The starting design was a 120-residue nanobody (VHH) directed at a YidB family protein from Pseudomonadota, or possibly one domain of it. Residues are numbered sequentially along each chain, not by an antibody scheme.

Target: MGLFDGLAGQMIGKILEQQGGTVGRLFAVAQDLVQQNGGLAGLLKKFQEAGFDEQVTSWLGDGENLPITQEQVLATIGQGPIADLAEKFGLSSEEISSGLAQWLPEAVNHLSENGKLID

Starting nanobody: QVQLQESGGGLVQPGGSLRLSCAASGSIRGINLMGWYRQTPGNQRELVATILLEHFTDYADSLKGRFTISRENAENTVYLQMNSLKPEDTAIYYCKYTALRLFGPGEDYWGQGTQVTVSS

The nanobody sat against a largely helical surface. Its Ile31, Leu33, Leu52, Phe56 and Leu100 covered a hydrophobic patch around the target's Phe27 and Trp103, with Leu53 alongside. At the edges, binder Asp58 hydrogen-bonded to the backbone of target Thr22 and Val23, and binder Arg29 formed a salt bridge with target Asp119. All structures and binding effects here were computed, not measured, and may be mistaken.

## Step 1: L33M/F56L

Binder Leu33 lay against target Phe27, and binder Phe56 against target Trp103. When L33M/F56L was modeled, the complex was destabilized. The variant could not be placed reliably on the target. Losing an aromatic ring beside Trp103 may have mattered, though neither mutation was tested alone.

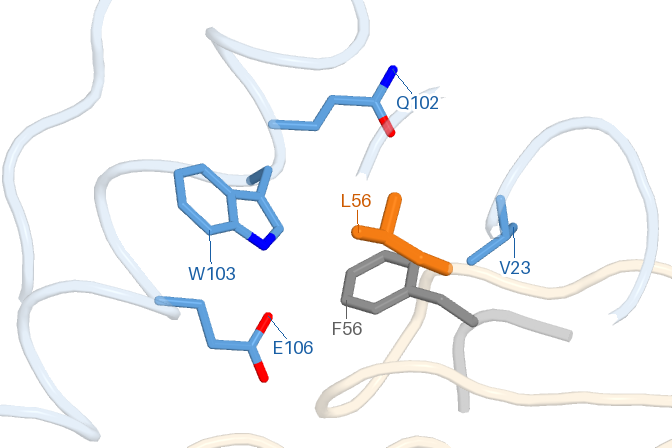
F56L is shown near Val23, Gln102, Trp103 and Glu106, with the old side chain gray, the new one orange and target residues blue. The close-ups each come from a single predicted structure, whose polar contacts are dashed; only those that persist from model to model count as bonds in the text.

## Step 2: R29K

Arg29 in CDR1 paired with target Asp119. For the R29K variant, the interface was predicted to bind about as well as before, and arginine stayed. Lysine found no lasting partner, and binder Thr50 lost its hydrogen bond to the target's Gly20 backbone. The salt bridge apparently contributed little.

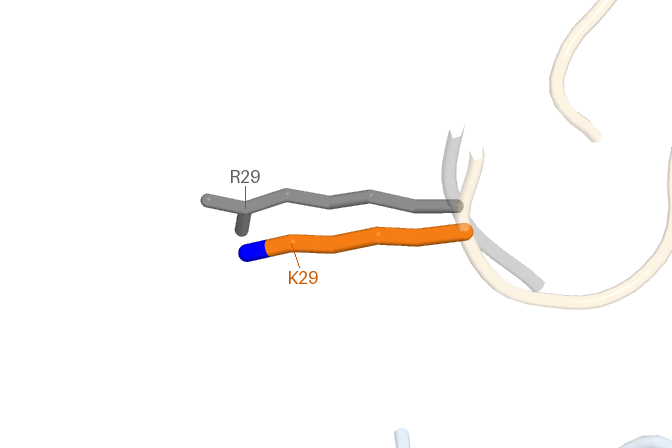
R29K is shown with the old binder laid onto the new pose and no target residue close enough to draw.

## Step 3: L52M/H55R/T98S/E107T

In CDR2, Leu52 touched target Phe27 and Trp103, while His55 grazed Glu106. In CDR3, Thr98 brushed target Phe27 and Glu107 had no regular partner. In the L52M/H55R/T98S/E107T variant, the binder's predicted hold was stronger, making it the best design so far.

The binder repositioned. Met52 lay against target Val23 and Phe27, Arg55 formed a salt bridge with Glu106, and Ser98 and Thr107 contributed little contact. Binder Ile31 reached Trp103, Leu53 reached Ala107, and the Glu54 backbone bonded to Glu106, while some contacts of binder Thr50, Leu100 and Leu102 disappeared. CDR2 may have seated better, but no single mutation could be credited.

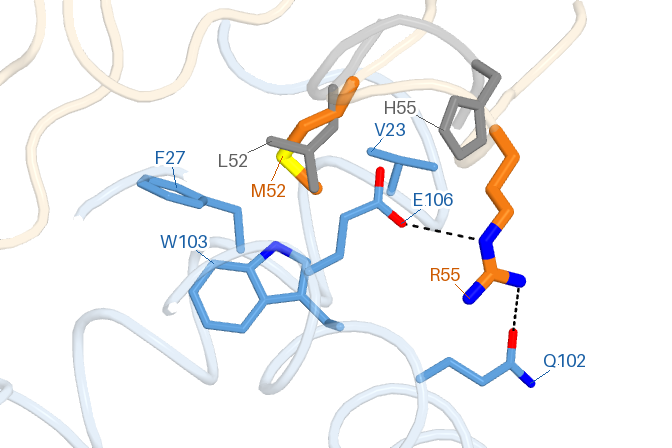
L52M and H55R are shown with target Val23, Phe27, Trp103 and Glu106.

## Step 4: I31Y

Ile31 in CDR1 nestled among target Trp103, Ala107 and Leu111. When I31Y was modeled, the complex was destabilized. Tyrosine touched Phe27 and Leu111 instead, and the backbone hydrogen bonds from binder Gly30 to target His110 and from binder Glu54 to target Glu106 were lost. The ring was probably too bulky for this niche.

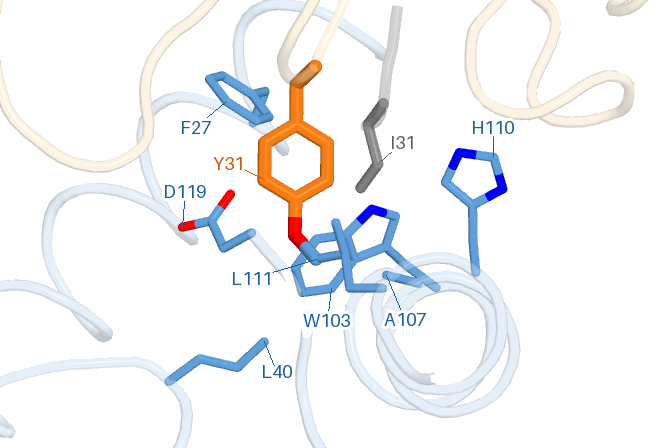
I31Y is shown among target Phe27, Trp103, Ala107, His110 and Leu111.

## Step 5: L53R/D108N

Binder Leu53 rested on target Glu106, Ala107 and His110, while binder Asp108 only skimmed Gln18. For the L53R/D108N variant, the interface was predicted to bind far worse, and no dependable arrangement emerged. Despite the nearby glutamate, a long, charged arginine may have fitted poorly against the helix, although D108N could also have contributed.

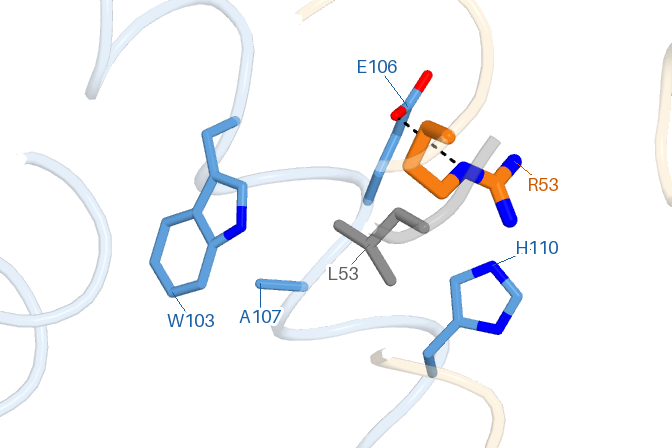
L53R is shown with target Trp103, Glu106, Ala107 and His110.

## Step 6: G30H/F56M/T57W/L100V

The binder's Gly30 backbone bonded to target His110, and Phe56 contacted Val23, Gln102, Trp103 and Glu106. Binder Thr57 grazed Val23, and Leu100 met Phe27. In the G30H/F56M/T57W/L100V variant, the predicted hold was much weaker. Its placement was uncertain, and with CDR1, CDR2 and CDR3 all altered, the cause could not be isolated.

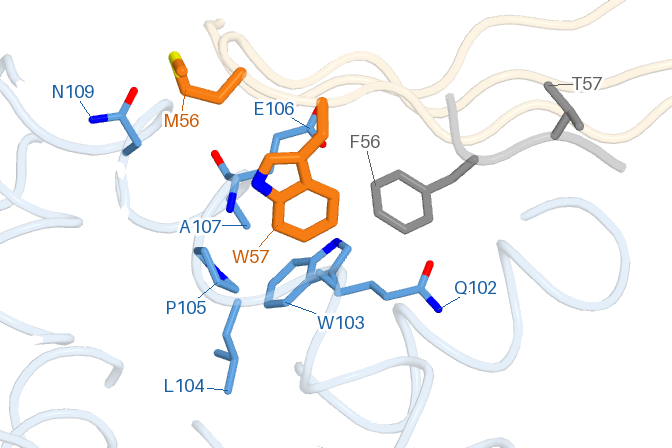
F56M and T57W are shown laid onto the earlier design's pose, near target Gln102, Trp103, Pro105 and Glu106.

## Step 7: F103Y

The binder's Phe103, in CDR3, lay against target Val34, Gln35 and Gly39. When F103Y was modeled, the complex was essentially unaffected, and phenylalanine stayed. Tyrosine kept the Val34 and Gly39 contacts, lost Gln35 and hydrogen-bonded to the Leu40 backbone. The new bond may only have repaid the cost of taking a hydroxyl out of water.

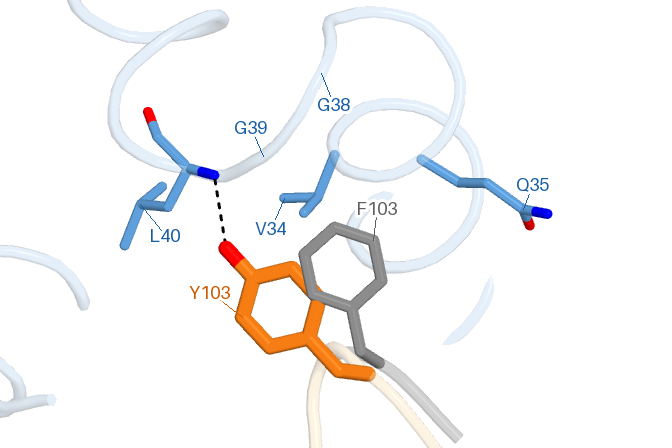
F103Y is shown with target Val34, Gln35, Gly39 and Leu40.

## Step 8: T50Y/L100W

Binder Thr50 was only just in reach of target Gly20, and Leu100 leaned on Phe27. For the T50Y/L100W variant, the interface was expected to bind far worse. No trustworthy complex emerged. Both replacements added large rings, and either could have crowded the interface.

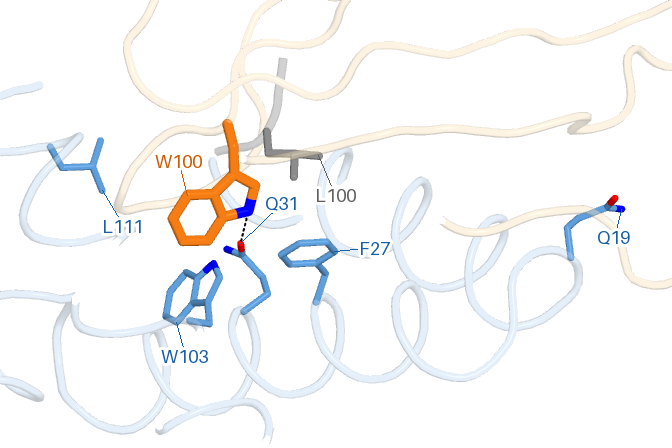
L100W is shown near target Gln19, Phe27, Gln31 and Trp103.

## Step 9: R55N

Binder Arg55 formed the salt bridge with target Glu106. In the R55N variant, the predicted hold was about the same, and arginine was retained. Asparagine made only glancing contact with Glu106. The charge pair therefore seemed dispensable, and unlikely to explain the gain in step 3 by itself.

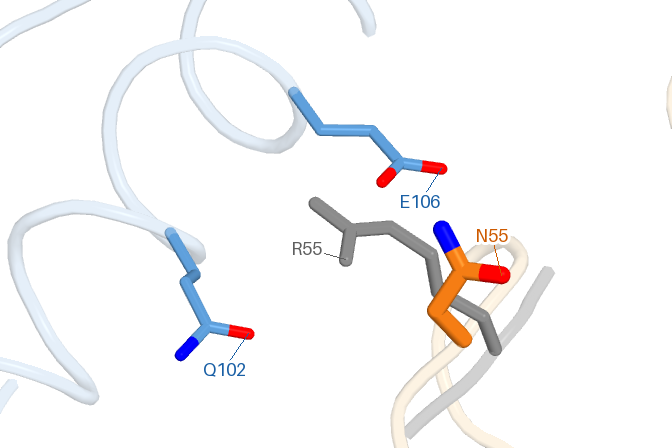
R55N is shown beside target Gln102 and Glu106.

## Step 10: M52I

Binder Met52 contacted target Val23 and Phe27. When M52I was modeled, the complex was destabilized. Isoleucine kept both contacts and added Trp103, but binder Ile31 lost Trp103, Phe56 lost Val23, and Leu102 lost Phe27. A stiffer, branched side chain may have displaced neighbors that flexible methionine accommodated.

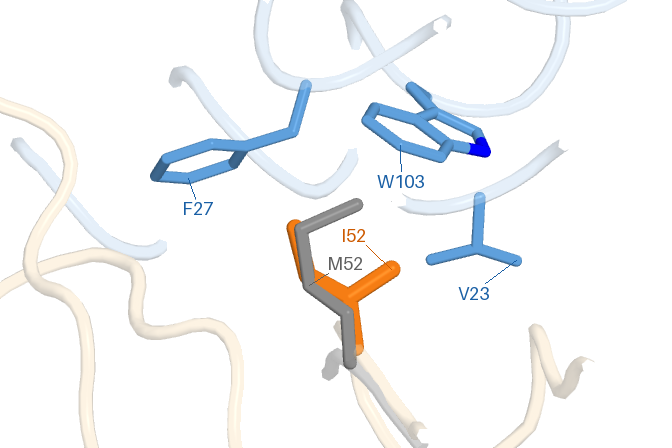
M52I is shown with target Val23, Phe27 and Trp103.

## Step 11: I31P/R55T/L100V/D108N

Binder Ile31 touched target Trp103, Ala107 and Leu111, Arg55 paired with Glu106, Leu100 met Phe27, and Asp108 brushed Gln18. For the I31P/R55T/L100V/D108N variant, the interface was predicted to bind worse.

The binder moved. Pro31 kept isoleucine's partners, Thr55 had none, Val100 switched to Gln31 and Trp103, and Asn108 grazed Gln31. Binder Leu33 and Ser98 reached Phe27, but the backbone bonds to target His110 and Glu106 broke. Loosening along that helix may have outweighed the new contacts.

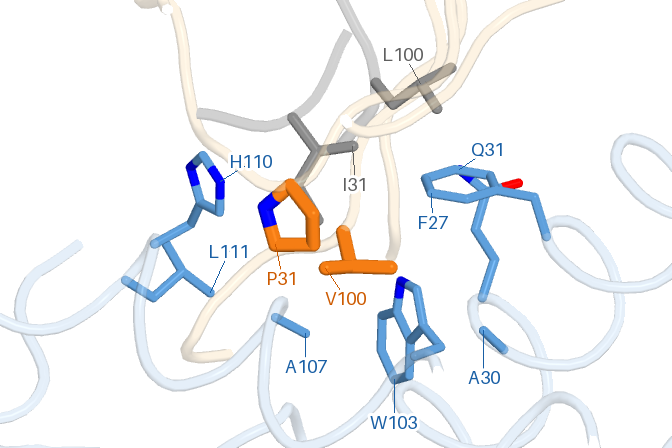
I31P and L100V are shown with target Phe27, Gln31, Trp103, Ala107 and Leu111.

## Step 12: R29D/G30Y

By now binder Arg29 had no persistent partner, while the Gly30 backbone bonded to target His110. In the R29D/G30Y variant, the predicted hold was weaker. Asp29 stayed unengaged, and Tyr30 touched Leu111 without keeping the hydrogen bond. The binder slid, separating its Ile31 from Trp103 and its Met52 from Val23. The loop may have needed glycine's flexibility, or the new negative charge may have suited this acidic target poorly.

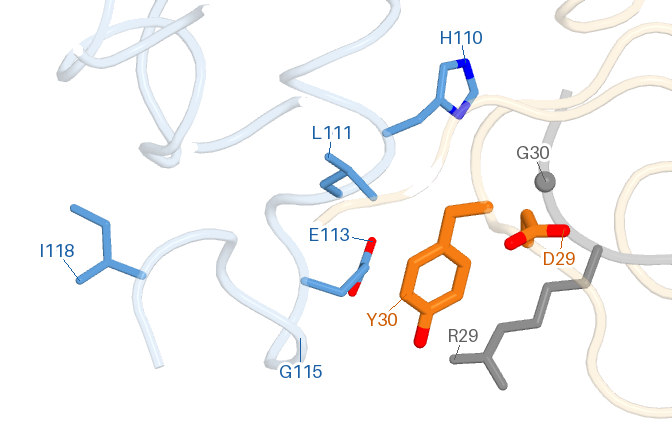
G30Y and R29D are shown near target His110, Leu111, Glu113 and Ile118.

## Step 13: D58N/L100I/R101G/D108E

Binder Asp58 hydrogen-bonded to the backbone of target Thr22 and Val23. Leu100 touched Phe27, the Arg101 backbone bonded to Gln31, and Asp108 skimmed Gln18. When D58N/L100I/R101G/D108E was modeled, the complex was severely destabilized, with no convincing placement. Aspartate suits the exposed backbone NH groups at the start of a helix, so neutral asparagine may have anchored less well. The CDR3 mutations were equally possible causes.

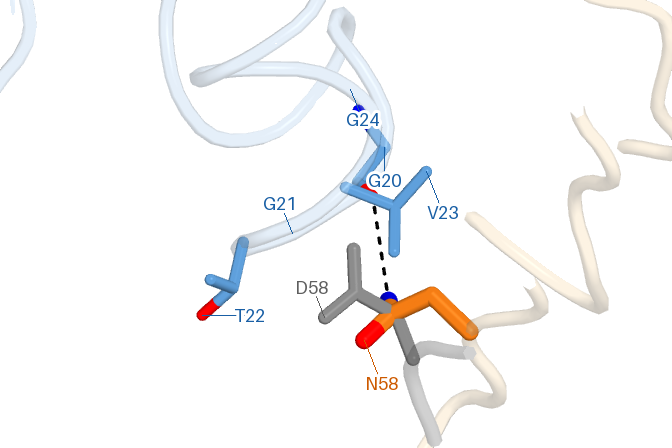
D58N is shown beside the target stretch from Gly20 to Gly24.

## Step 14: I31W/F103M

Binder Ile31 sat among target Trp103, Ala107 and Leu111, and binder Phe103 covered Val34, Gln35 and Gly39. For the I31W/F103M variant, the interface was predicted to bind worse. Trp31 exchanged Trp103 for Phe27, and Met103 kept only Val34. Binder Arg29 regained Asp119, but Met52, Leu53 and Glu54 each lost a contact. As with I31Y, a large ring may have pushed CDR2 away, though F103M was not tested separately.

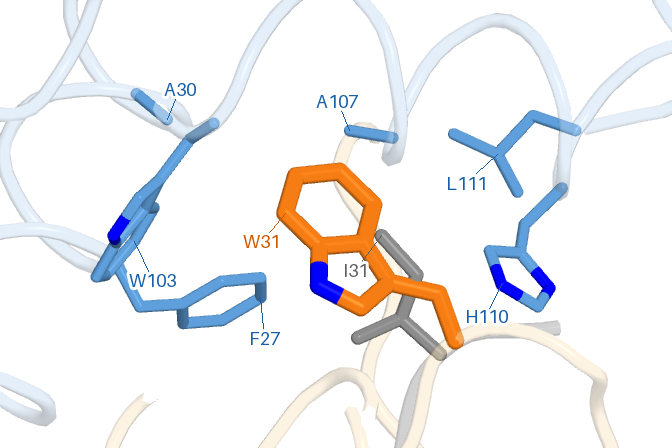
I31W is shown among target Phe27, Trp103, Ala107, His110 and Leu111.

## Step 15: I28R/L33G

In CDR1, Ile28 had no regular partner, and Leu33 touched target Gln19. In the I28R/L33G variant, the predicted hold was stronger, and it became the best design so far.

Neither new residue engaged the target consistently. Instead, binder Arg29 now hydrogen-bonded to the backbone of target Asn109 and Ser112 and lay against Ile118, while Gly30 gave up its bond to His110. One or both mutations probably let CDR1 settle differently.

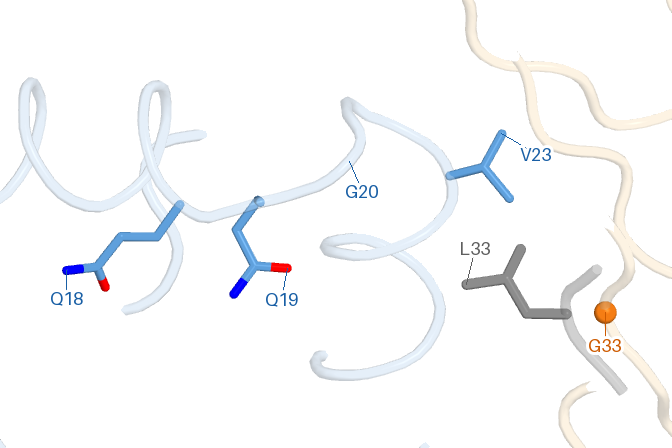
L33G is shown near target Gln18, Gln19, Gly20 and Val23.

## Step 16: R29Y

Binder Arg29 now engaged target Asn109, Ser112 and Ile118. When R29Y was modeled, the complex was greatly destabilized. Tyrosine made no lasting contact, and binder Phe56 lost Glu106. Arginine can donate several hydrogen bonds to the backbone carbonyls at a helix end, which tyrosine cannot match. This probably explained why a position that was tolerant in step 2 had become sensitive.

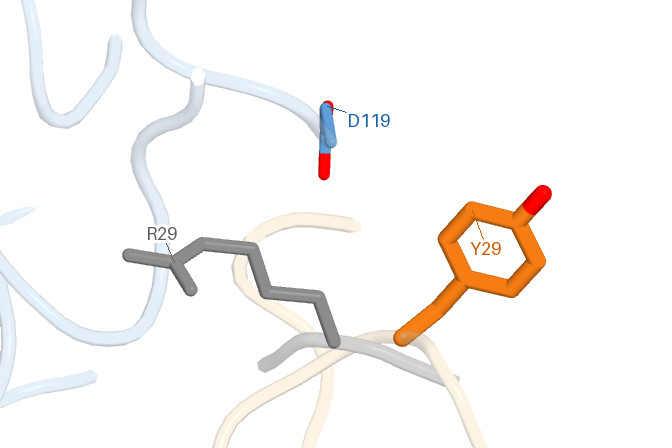
R29Y is shown near target Asp119, with the old binder laid onto the new pose.

## Step 17: A99Y

Ala99 in CDR3 did not regularly touch the target. For the A99Y variant, the interface was predicted to bind better, so it became the best design so far. Tyrosine also stayed clear of the target, leaving the gain unexplained by contacts. It may have supported the loop from within the binder.

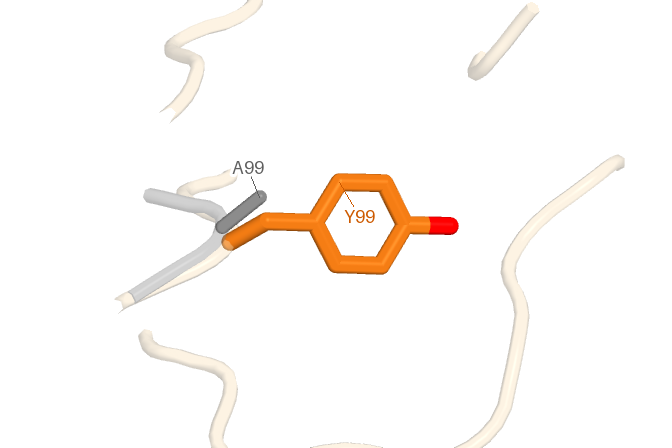
A99Y is shown with no target residue close enough to draw.

## Step 18: R29K/L53F/T57R/D58L

Binder Arg29 bonded to target Asn109 and Ser112, and Leu53 contacted Trp103, Glu106, Ala107 and His110. Thr57 grazed Val23, while Asp58 bonded to the backbone from Thr22 to Gly24. In the R29K/L53F/T57R/D58L variant, the predicted hold was far weaker, and the binder could not be positioned with confidence. Leucine's side chain cannot hydrogen-bond and lysine is a less versatile donor than arginine, so both polar anchors may have failed together.

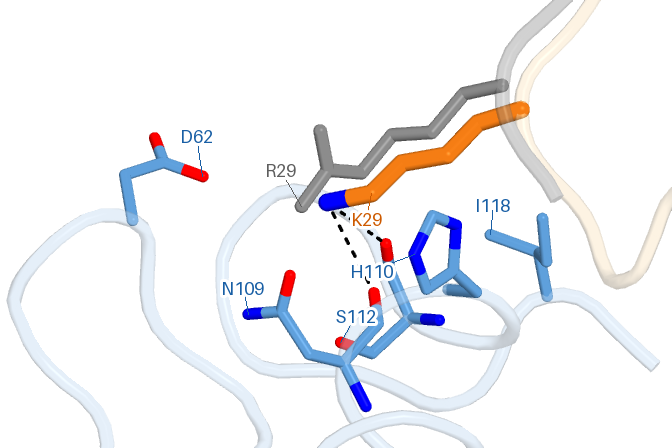
R29K is shown with target Asn109, His110, Ser112 and Ile118.

## Step 19: L100V

Binder Leu100 rested against target Phe27. When L100V was modeled, the complex was strongly destabilized. Valine still touched Phe27, but binder Glu54 and Phe56 lost their backbone bond and packing, respectively, with Glu106. The shorter side chain may have changed how the whole binder sat. Every earlier variant that replaced Leu100 had also fared worse.

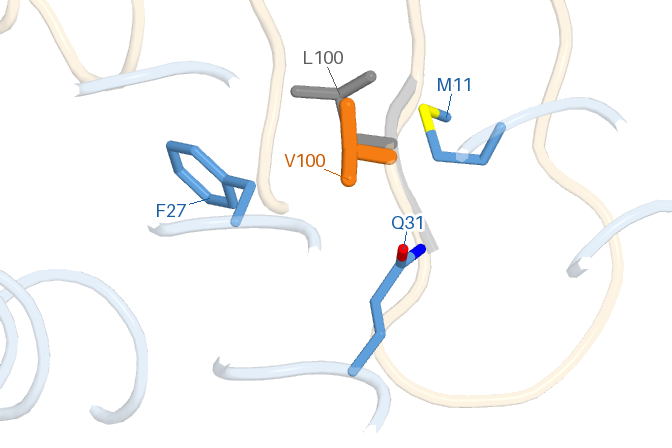
L100V is shown with target Met11, Phe27 and Gln31.

## The final design

The best design overall came from step 17 and carried I28R/L33G/L52M/H55R/T98S/A99Y/E107T. It was predicted to bind far better than the start, with a confidently modeled interface.

Final nanobody: QVQLQESGGGLVQPGGSLRLSCAASGSRRGINGMGWYRQTPGNQRELVATIMLERFTDYADSLKGRFTISRENAENTVYLQMNSLKPEDTAIYYCKYSYLRLFGPGTDYWGQGTQVTVSS

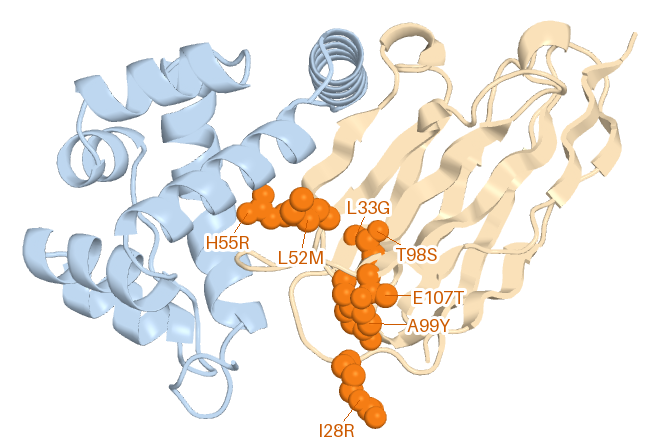
The final complex is shown with the target pale blue, the binder pale orange and side chains that differ from the start as orange spheres.

## What the target wanted

The predictions favored closely fitted hydrophobic side chains over the target's Phe27 and Trp103 and their surroundings. Single mutations supported binder Ile31 over tyrosine, Met52 over isoleucine and Leu100 over valine. Leu53 and Phe56 also contributed, though they were only changed in combinations. Leu102, never mutated, spread from target Phe27 to Leu40 and Leu111.

Around this patch, the predictions favored polar groups that met the target's backbone: binder Arg29 at Asn109 and Ser112, and Asp58 at Thr22 to Gly24, the latter never tested alone. The backbones of binder Glu54 and Arg101 added bonds to target Glu106 and Gln31. The Arg55 salt bridge and an added hydroxyl at binder position 103 made little predicted difference, whereas residues off the interface, such as Tyr99, could help.

The modeled results argued against large rings at binder position 31, beta-branched side chains at 52 or 100, and replacing Arg29 once it had engaged the target's backbone.